Side-chain variants of a nanobody against a bacterial acetyltransferase

The target was bacterial 2,3,4,5-tetrahydropyridine-2,6-dicarboxylate N-acetyltransferase.

Target sequence: MCTRAAVLIGDHVMFGPNVTVITGSHRTDIVGRYMSTIGNDEKLPDNDSPIVFEGDNWVATGATILKGVTIGYGSIVAAGAIVTNDVPPFCVVGGVPAKIIKMRFREDVLKEHVRILDGLK

Starting nanobody, numbered sequentially along the chain: EVQLLESGGGEVQPGGSLRLSCAASGFTFSDYTMSWYRQAPGKQREWVSVILRFGNTYYAESVKGRFTISRDNAKNTLYLQMSSLRAEDTAVYYCAKPQYDLGERGPYWGQGTLVTVKP

Modelled complex:
Amino acid sequence: MCTRAAVLIGDHVMFGPNVTVITGSHRTDIVGRYMSTIGNDEKLPDNDSPIVFEGDNWVATGATILKGVTIGYGSIVAAGAIVTNDVPPFCVVGGVPAKIIKMRFREDVLKEHVRILDGLK
Amino acid sequence: EVQLLESGGGEVQPGGSLRLSCAASGFTFSDYTMSWYRQAPGKQREWVSVILRFGNTYYAESVKGRFTISRDNAKNTLYLQMSSLRAEDTAVYYCAKPQYDLGERGPYWGQGTLVTVKP
């Protein structure tokens, strides 16, 4: 029946202006029907995973996040990016479709960062 | 190798309760968001609940107030406490972990455990 994805926001998430979160889509798989004639009541329960911001995220101005995407803990979505798939933790992604631009930390620094954050909890 | 092993399924009367468990190995369990999904016969898999790395919990509207997700990081185990069960809760239940690969892959999940709510 309902196919809308939830938007789940962890702690310490910052959104810039004009961030778009896309929670719905249309079925494209029905032979012999125009997509515009397929109503919301014809959607099946499917694999529409929630959109998840795991925490400590910065989602910069104009970014778009598609349904089912998990933004890994500590990651940054650069301005104007279109994110179509799950983002690894502690990286910067950008572009259309979004790709890893860089990691936030060198591996040894990341381990120390995470150790300190785990201590705050 | 990542493994997720669900258990605790079975037959139950409407209004009954079950607790599902998911034993995890092959990764640092405490670093990951963990989820429950379910798939009823003839239907597509649907999201049920998620628990974030630092403990925030969220539920699909259909189970809110009846199901409780939790985790024990010392035991590498994810739980789903189900109560006030209904016939529409009959499904194979899967635990899941994200893959974080920017690809078209969905979550990694296990073989599942069957929950049957009988009249």
């Amino acid at each position: 029946m309902c196919t809308r994805a939830a938007v789940l926001i962890g702690d310490h998430v910052m959104f810039g202006p004009n961030v778009t979160v896309i929670t719905g889509s249309h079925r494209t798989d029905i032979v012999g029907r125009y997509m515009s004639t397929i109503g919301n009541d014809e959607k099946l329960p499917d694999n529409d995973s929630p959109i998840v911001f795991e925490g400590d995220n910065w989602v910069a101005t104009g970014a778009t996040i598609l349904k089912g995407v998990t933004i890994g803990y500590g990651s940054i979505v650069a301005a104007g990016a279109i994110v179509t798939n799950d983002v690894p933790p502690f990286c910067v992604v950008g572009g259309v479709p979004a790709k890893i631009i860089k990691m936030r930390f060198r591996e040894d620094v990341l381990k120390e960062h995470v150790r300190i954050l785990d201590g705050l909890k | 190798e990542v493994q997720l092993l669900e258990s605790g399924g079975g037959e139950v009367q409407p209004g009954g309760s079950l607790r599902l468990s998911c034993a995890a190995s092959g990764f640092t369990f405490s670093d990951y968001t963990m989820s429950w999904y379910r798939q009823a016969p003839g239907k597509q898999r649907e999201w049920v609940s998620v628990i974030l790395r630092f403990g925030n919990t969220y539920y699909a509207e259909s189970v809110k107030g009846r199901f409780t997700i939790s985790r024990d990081n010392a035991k590498n185990t994810l739980y789903l406490q189900m109560s006030s069960l209904r016939a529409e809760d009959t499904a194979v239940y899967y635990c899941a972990k994200p893959q974080y690969d920017l690809g078209e892959r969905g979550p990694y999940w296990g073989q599942g455990t069957l929950v049957t709510v009988k009249p």

All structures and binding effects described here were computed, and experiments might show otherwise.

The first design carried N56D in the binder's CDR2, where the asparagine hydrogen-bonded to target D11. The mutation sharply decreased predicted affinity and was dropped. No reliable bound arrangement emerged, probably because a neutral hydrogen-bond donor had become a carboxylate facing another carboxylate.

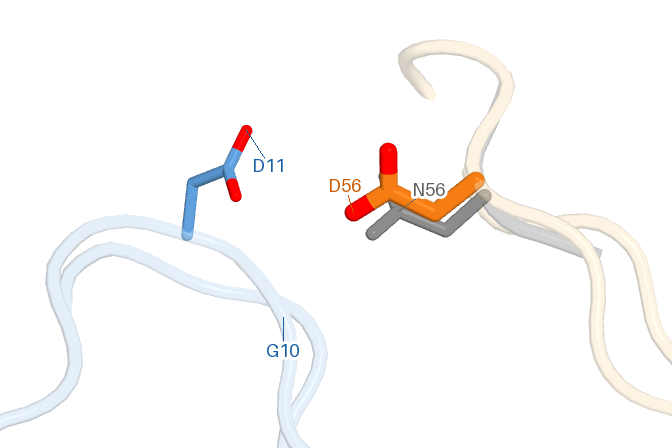
N56D beside target G10 and D11, with the old side chain gray, the new one orange and target residues blue. Only one of the repeated predictions is pictured each time, with dashes for its possible hydrogen bonds; only those that persist from model to model count as bonds in the text.

P98R changed a CDR3 proline that only grazed target E54. Versus the starting design, it was predicted to bind better, and it became the parent, the design on which further mutations were made. The arginine hydrogen-bonded to the target's G68 backbone and T70, lay against T70 and formed a salt bridge with D86. Binder R53 also gained contact with target Y73, and binder Y100 with target T70. Fuller coverage of this patch plausibly explained the gain.

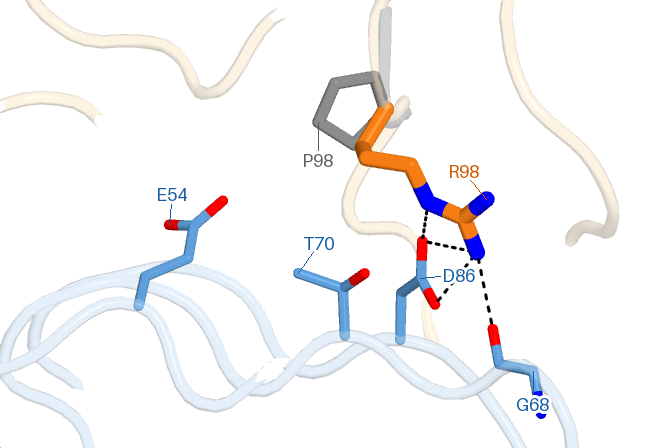
P98R with target E54, G68, T70 and D86.

Y100R replaced a CDR3 tyrosine that hydrogen-bonded to target E54 and rested on E54, T70, G72, P88 and P89. Introduced into the parent, it severely compromised modelled affinity and was discarded. The binder could not be placed with confidence, suggesting that a flexible cation was no substitute for a ring on this proline-lined surface, even with an acid nearby.

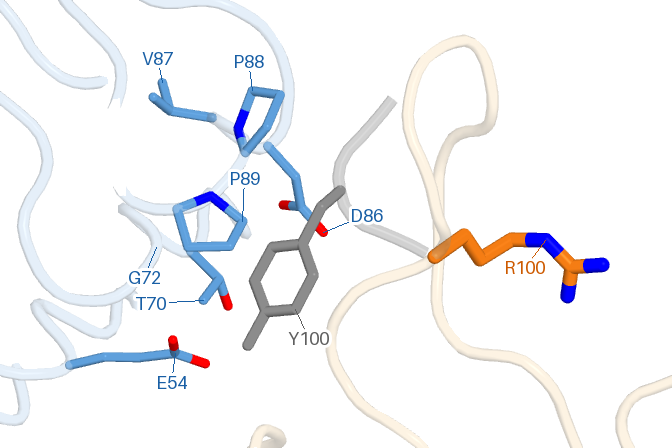
Y100R laid onto the parent's pose, with target E54, T70, G72 and D86 to P89.

N56Y put an aromatic ring in place of the CDR2 amide bonded to target D11. According to the model, it likely diminished binding greatly, so asparagine stayed. The complex was left uncertain. Since aspartate had also fared badly, the site appeared to need a partner both compact and neutral.

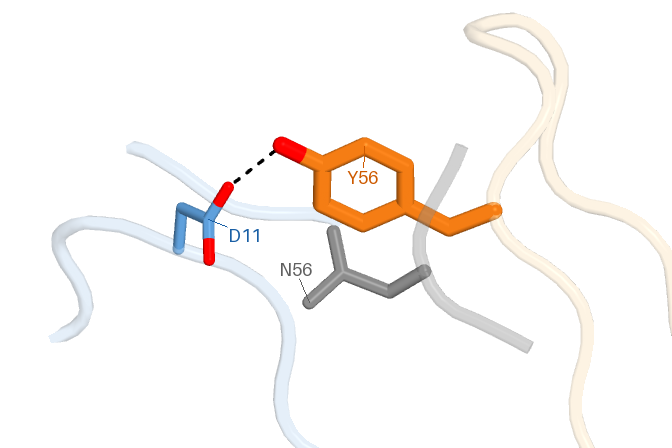
N56Y with target D11.

L52E altered the CDR2 leucine lying against target E54. Its predicted effect was a much weaker interaction, and leucine was retained. No dependable pose resulted, and repulsion between the two glutamates was the likely cause.

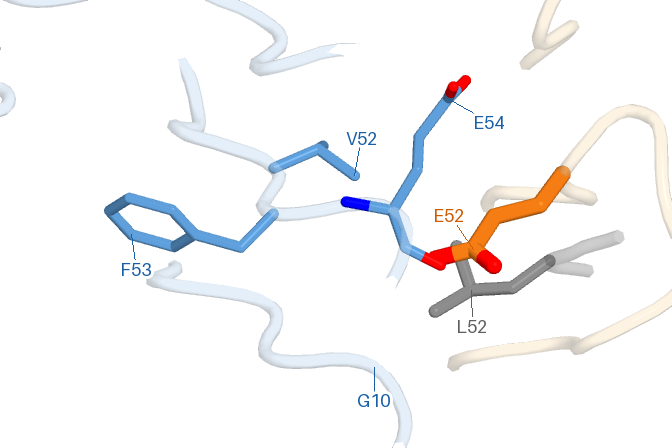
L52E with target G10, V52, F53 and E54.

R98F exchanged the CDR3 arginine that engaged target G68, T70 and D86. The variant showed far poorer computed binding and was set aside. It had no well-defined binding mode, perhaps because a broad, rigid, nonpolar ring fitted this polar patch badly.

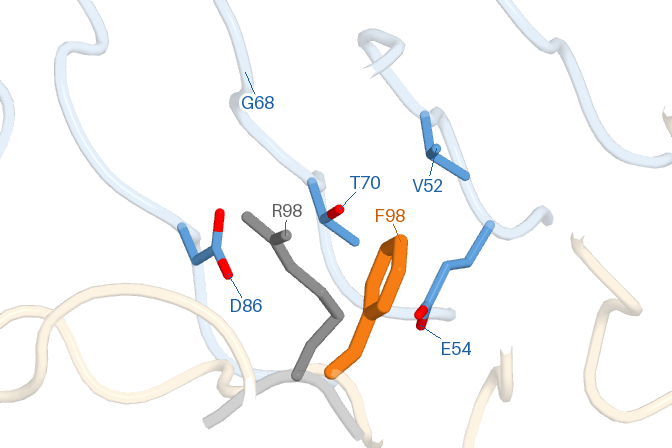
R98F laid onto the parent's pose, with target V52, E54, G68, T70 and D86.

Farther along CDR3, R105L replaced an arginine that just brushed target N85. The change did not appreciably alter predicted affinity, and the parent kept its arginine. Leucine settled against N85, but neither that contact nor the lost charge seemed to count for much.

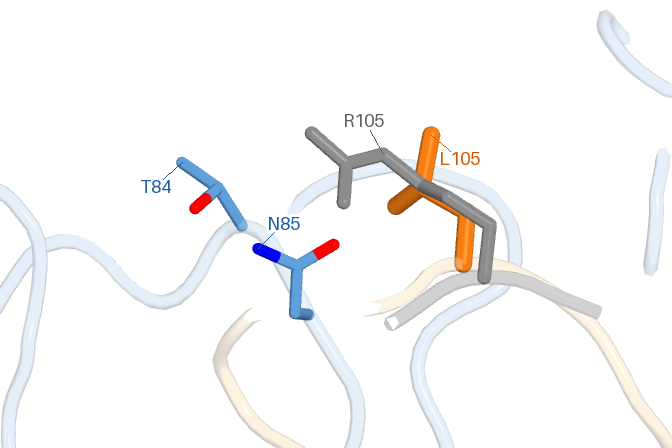
R105L with target T84 and N85.

L102F enlarged a CDR3 leucine that nestled against target V87, P88 and I100 while its backbone hydrogen-bonded to N85. Versus the parent, the design was expected to bind about equally well, and it was not adopted. Phenylalanine kept the nonpolar contacts and reached target V93 and K99, but lost the backbone bond. The patch apparently accommodated either hydrophobic residue, with gains and losses possibly cancelling.

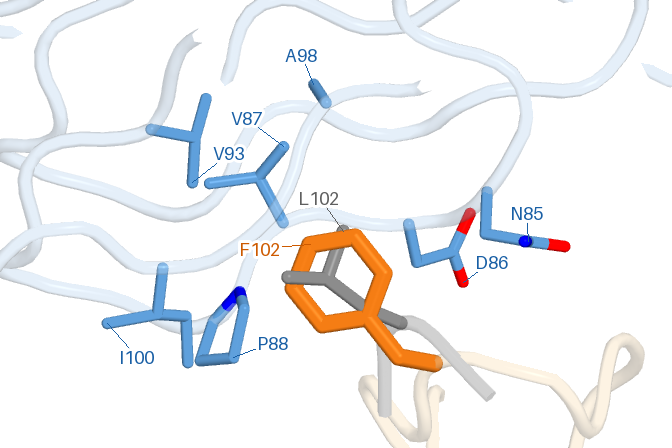
L102F with target N85 to P88, V93, A98 and I100.

Y100N substituted a small amide for the CDR3 ring spanning target E54, T70, G72, P88 and P89. It gave a greatly reduced computed affinity and went no further. No convincing complex formed. Asparagine can donate hydrogen bonds, but presumably lacked the tyrosine's reach and flat packing surface.

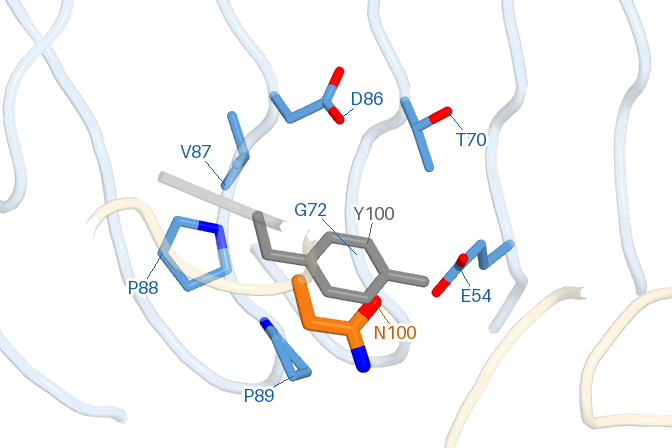
Y100N laid onto the parent's pose, with target E54, T70, G72 and D86 to P89.

The next design combined Y100P, at the same tyrosine, with D101I, at a neighbour in marginal contact with target D86. The model indicated that the pair likely cut binding severely, and neither was kept. The binder's position was unresolved. Loss of the ring fitted the earlier results at position 100, although proline's backbone constraint or the isoleucine could have contributed.

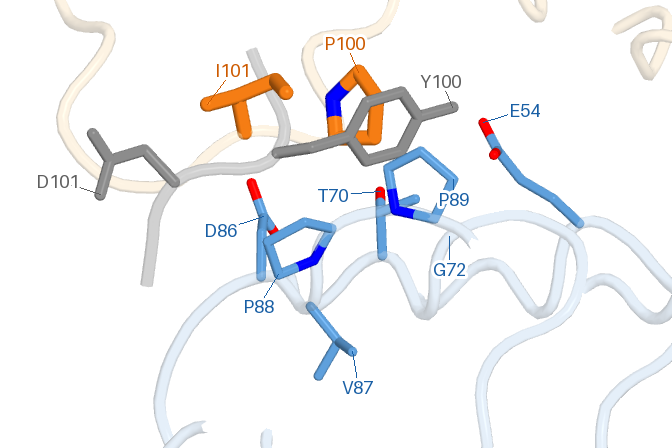
Y100P and D101I with target E54, T70, G72 and D86 to P89.

R98T shortened the CDR3 side chain that bonded to target G68, T70 and D86. It left the modelled interaction about as strong as before, and arginine remained in the parent. Threonine kept only the packing against T70, a contact that binder Y100 lost. The salt bridge therefore seemed dispensable, and a good fit against T70 may have mattered more.

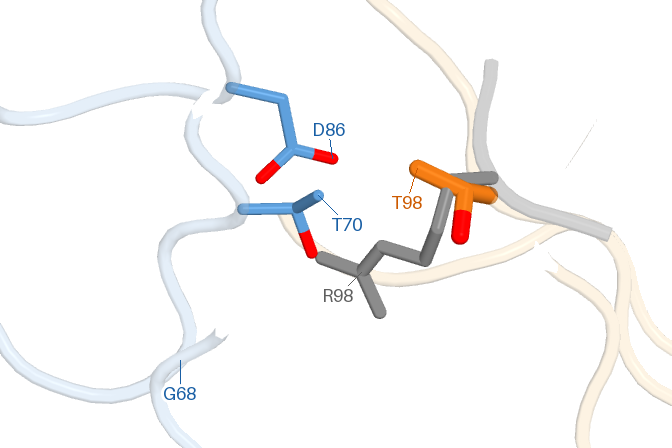
R98T with target G68, T70 and D86.

F54D and N56Y were made together in CDR2, where the phenylalanine leaned on target Y73 and K121 and the asparagine bonded to target D11. This variant showed far poorer predicted binding and was abandoned. It yielded no trustworthy pose, but N56Y alone had done the same, so the cost of F54D could not be judged.

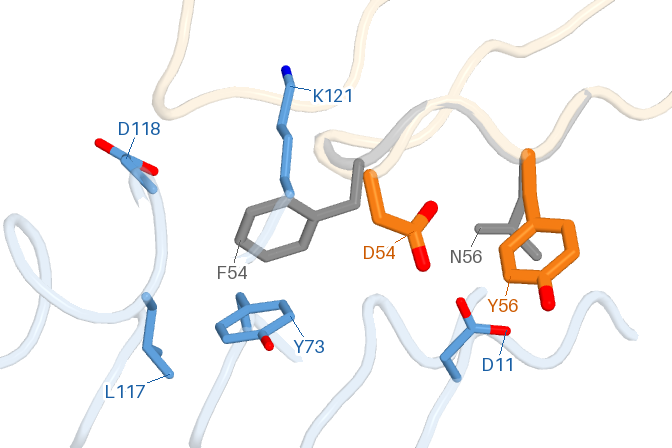
F54D and N56Y laid onto the parent's pose, with target D11, Y73, L117, D118 and K121.

R98S placed serine where the binder's arginine met target G68, T70 and D86. The change steeply decreased computed affinity and was rejected. No contacts could be assigned reliably. Serine lacks only a methyl group relative to the tolerated threonine, which suggested that packing or loop shape mattered more than a hydroxyl.

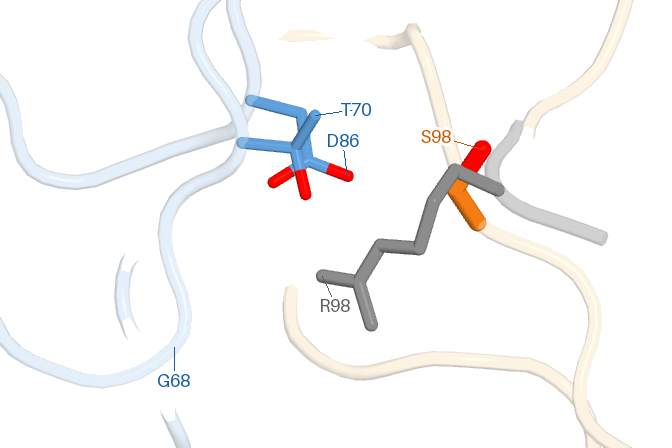
R98S with target G68, T70 and D86.

D31R in CDR1 was paired with G103E in CDR3. Neither old residue held a steady contact, although binder D31 had lain near the like-charged target D118 in the starting design. Versus the parent, the double mutant was predicted to bind better, and both mutations were carried forward. Binder R31 touched target V114 and formed a salt bridge with D118, while binder E103 paired with target K99. Binder Y100 lost its contact with target T70. Better charge matching was the likely reason, though neither mutation could be credited alone.

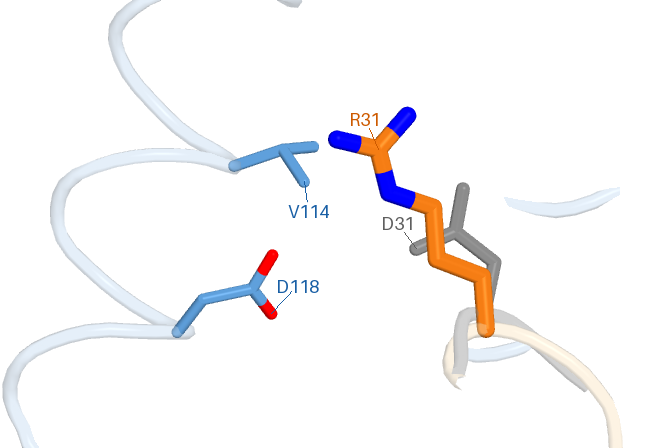
D31R with target V114 and D118.

E104V replaced a CDR3 glutamate that scarcely reached target N85. Introduced into the new parent, it improved modelled affinity and was kept. Valine made equally little contact, so its own contacts did not explain the result. Elsewhere, binder framework residue Y37 came to rest on target S49, and the binder's Y100 backbone bonded to target D86, hinting at a shift in how the binder sat.

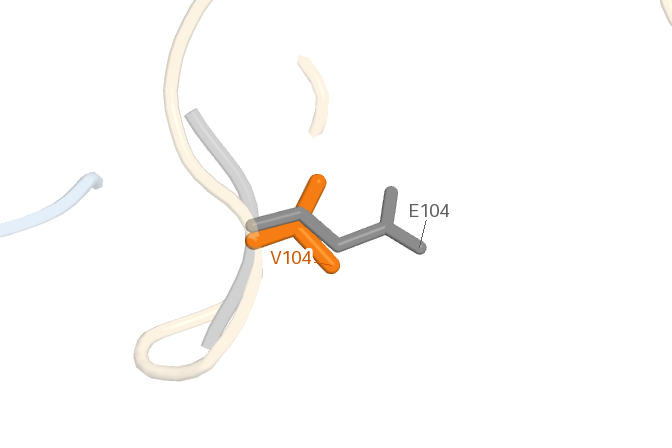
E104V, with no target residue close enough to be drawn.

E103D shortened the CDR3 acid that formed a salt bridge with target K99. By the model's account it likely had little effect on binding, and glutamate stayed. Aspartate only skimmed target N85 and K99, implying that this bridge contributed little.

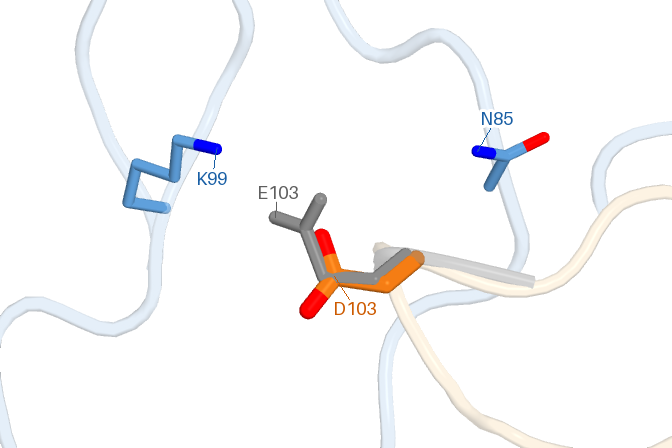
E103D with target N85 and K99.

L52G removed the CDR2 side chain resting on target E54. The predicted result was a weaker interaction, so leucine was again retained. Glycine made no lasting contact, and binder Y58 lost its hydrogen bond to the target's I9 backbone. Leucine probably filled space and steadied the loop without the repulsion that glutamate would bring.

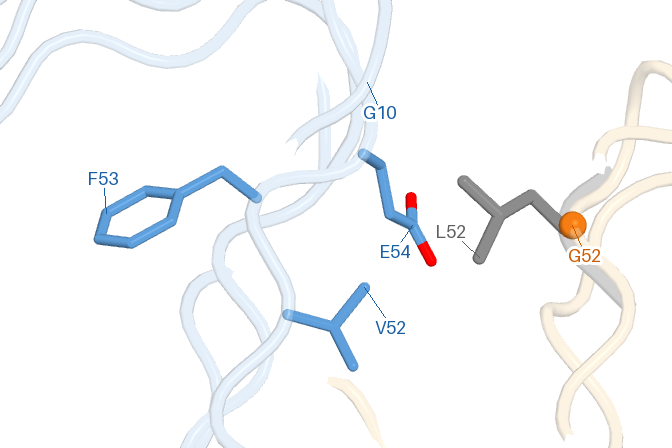
L52G with target G10, V52, F53 and E54.

F54Y added a hydroxyl to the CDR2 ring lying against target Y73. The variant showed better computed binding and was adopted. Tyrosine kept that contact, extended onto L117 and D118 in a target helix, and hydrogen-bonded to D118. The hydroxyl seemingly added a polar anchor at no cost to aromatic packing.

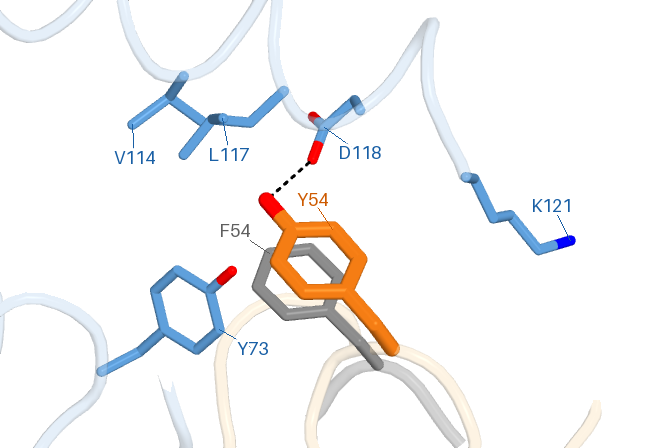
F54Y with target Y73, V114, L117, D118 and K121.

The best design overall carried D31R, F54Y, P98R, G103E and E104V. It had a confidently modelled interface and was predicted to bind far better than the starting design.

Final sequence: EVQLLESGGGEVQPGGSLRLSCAASGFTFSRYTMSWYRQAPGKQREWVSVILRYGNTYYAESVKGRFTISRDNAKNTLYLQMSSLRAEDTAVYYCAKRQYDLEVRGPYWGQGTLVTVKP

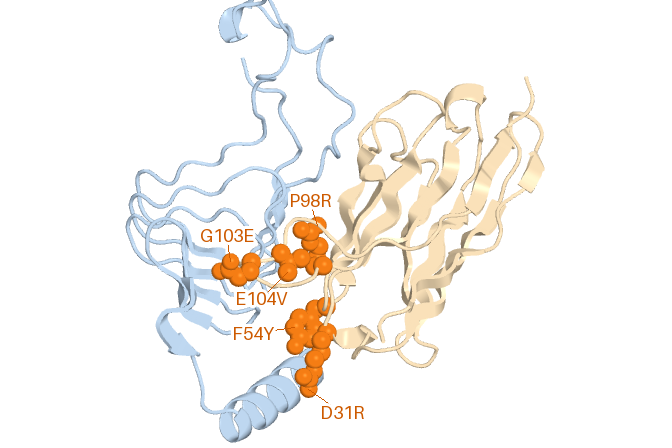
The whole final complex, with the target pale blue, the binder pale orange and side chains that differ from the start as orange spheres.

Against this target, the predictions favored a CDR3 built around tyrosine at position 100, covering target G72, P88 and P89 and bonding to E54. Binder position 102 accepted leucine or phenylalanine against target V87, P88 and I100, and position 98 did best with arginine or threonine against target T70. In CDR2, they favored leucine at 52 against target E54, asparagine at 56 facing target D11, and tyrosine at 54 between target Y73 and D118. Binder T33, Y37, Q44, W47, R53 and Y58 also lined the final interface but were never varied.

At the margins, the predictions preferred valine to glutamate at binder position 104, and arginine at 31 together with an acid at 103, although R31 held no steady contact in the final complex. They disfavored acids at 52 or 56, opposite the target's own acids, as well as glycine at 52, tyrosine at 56, phenylalanine or serine at 98, and every tested replacement of the binder's Y100.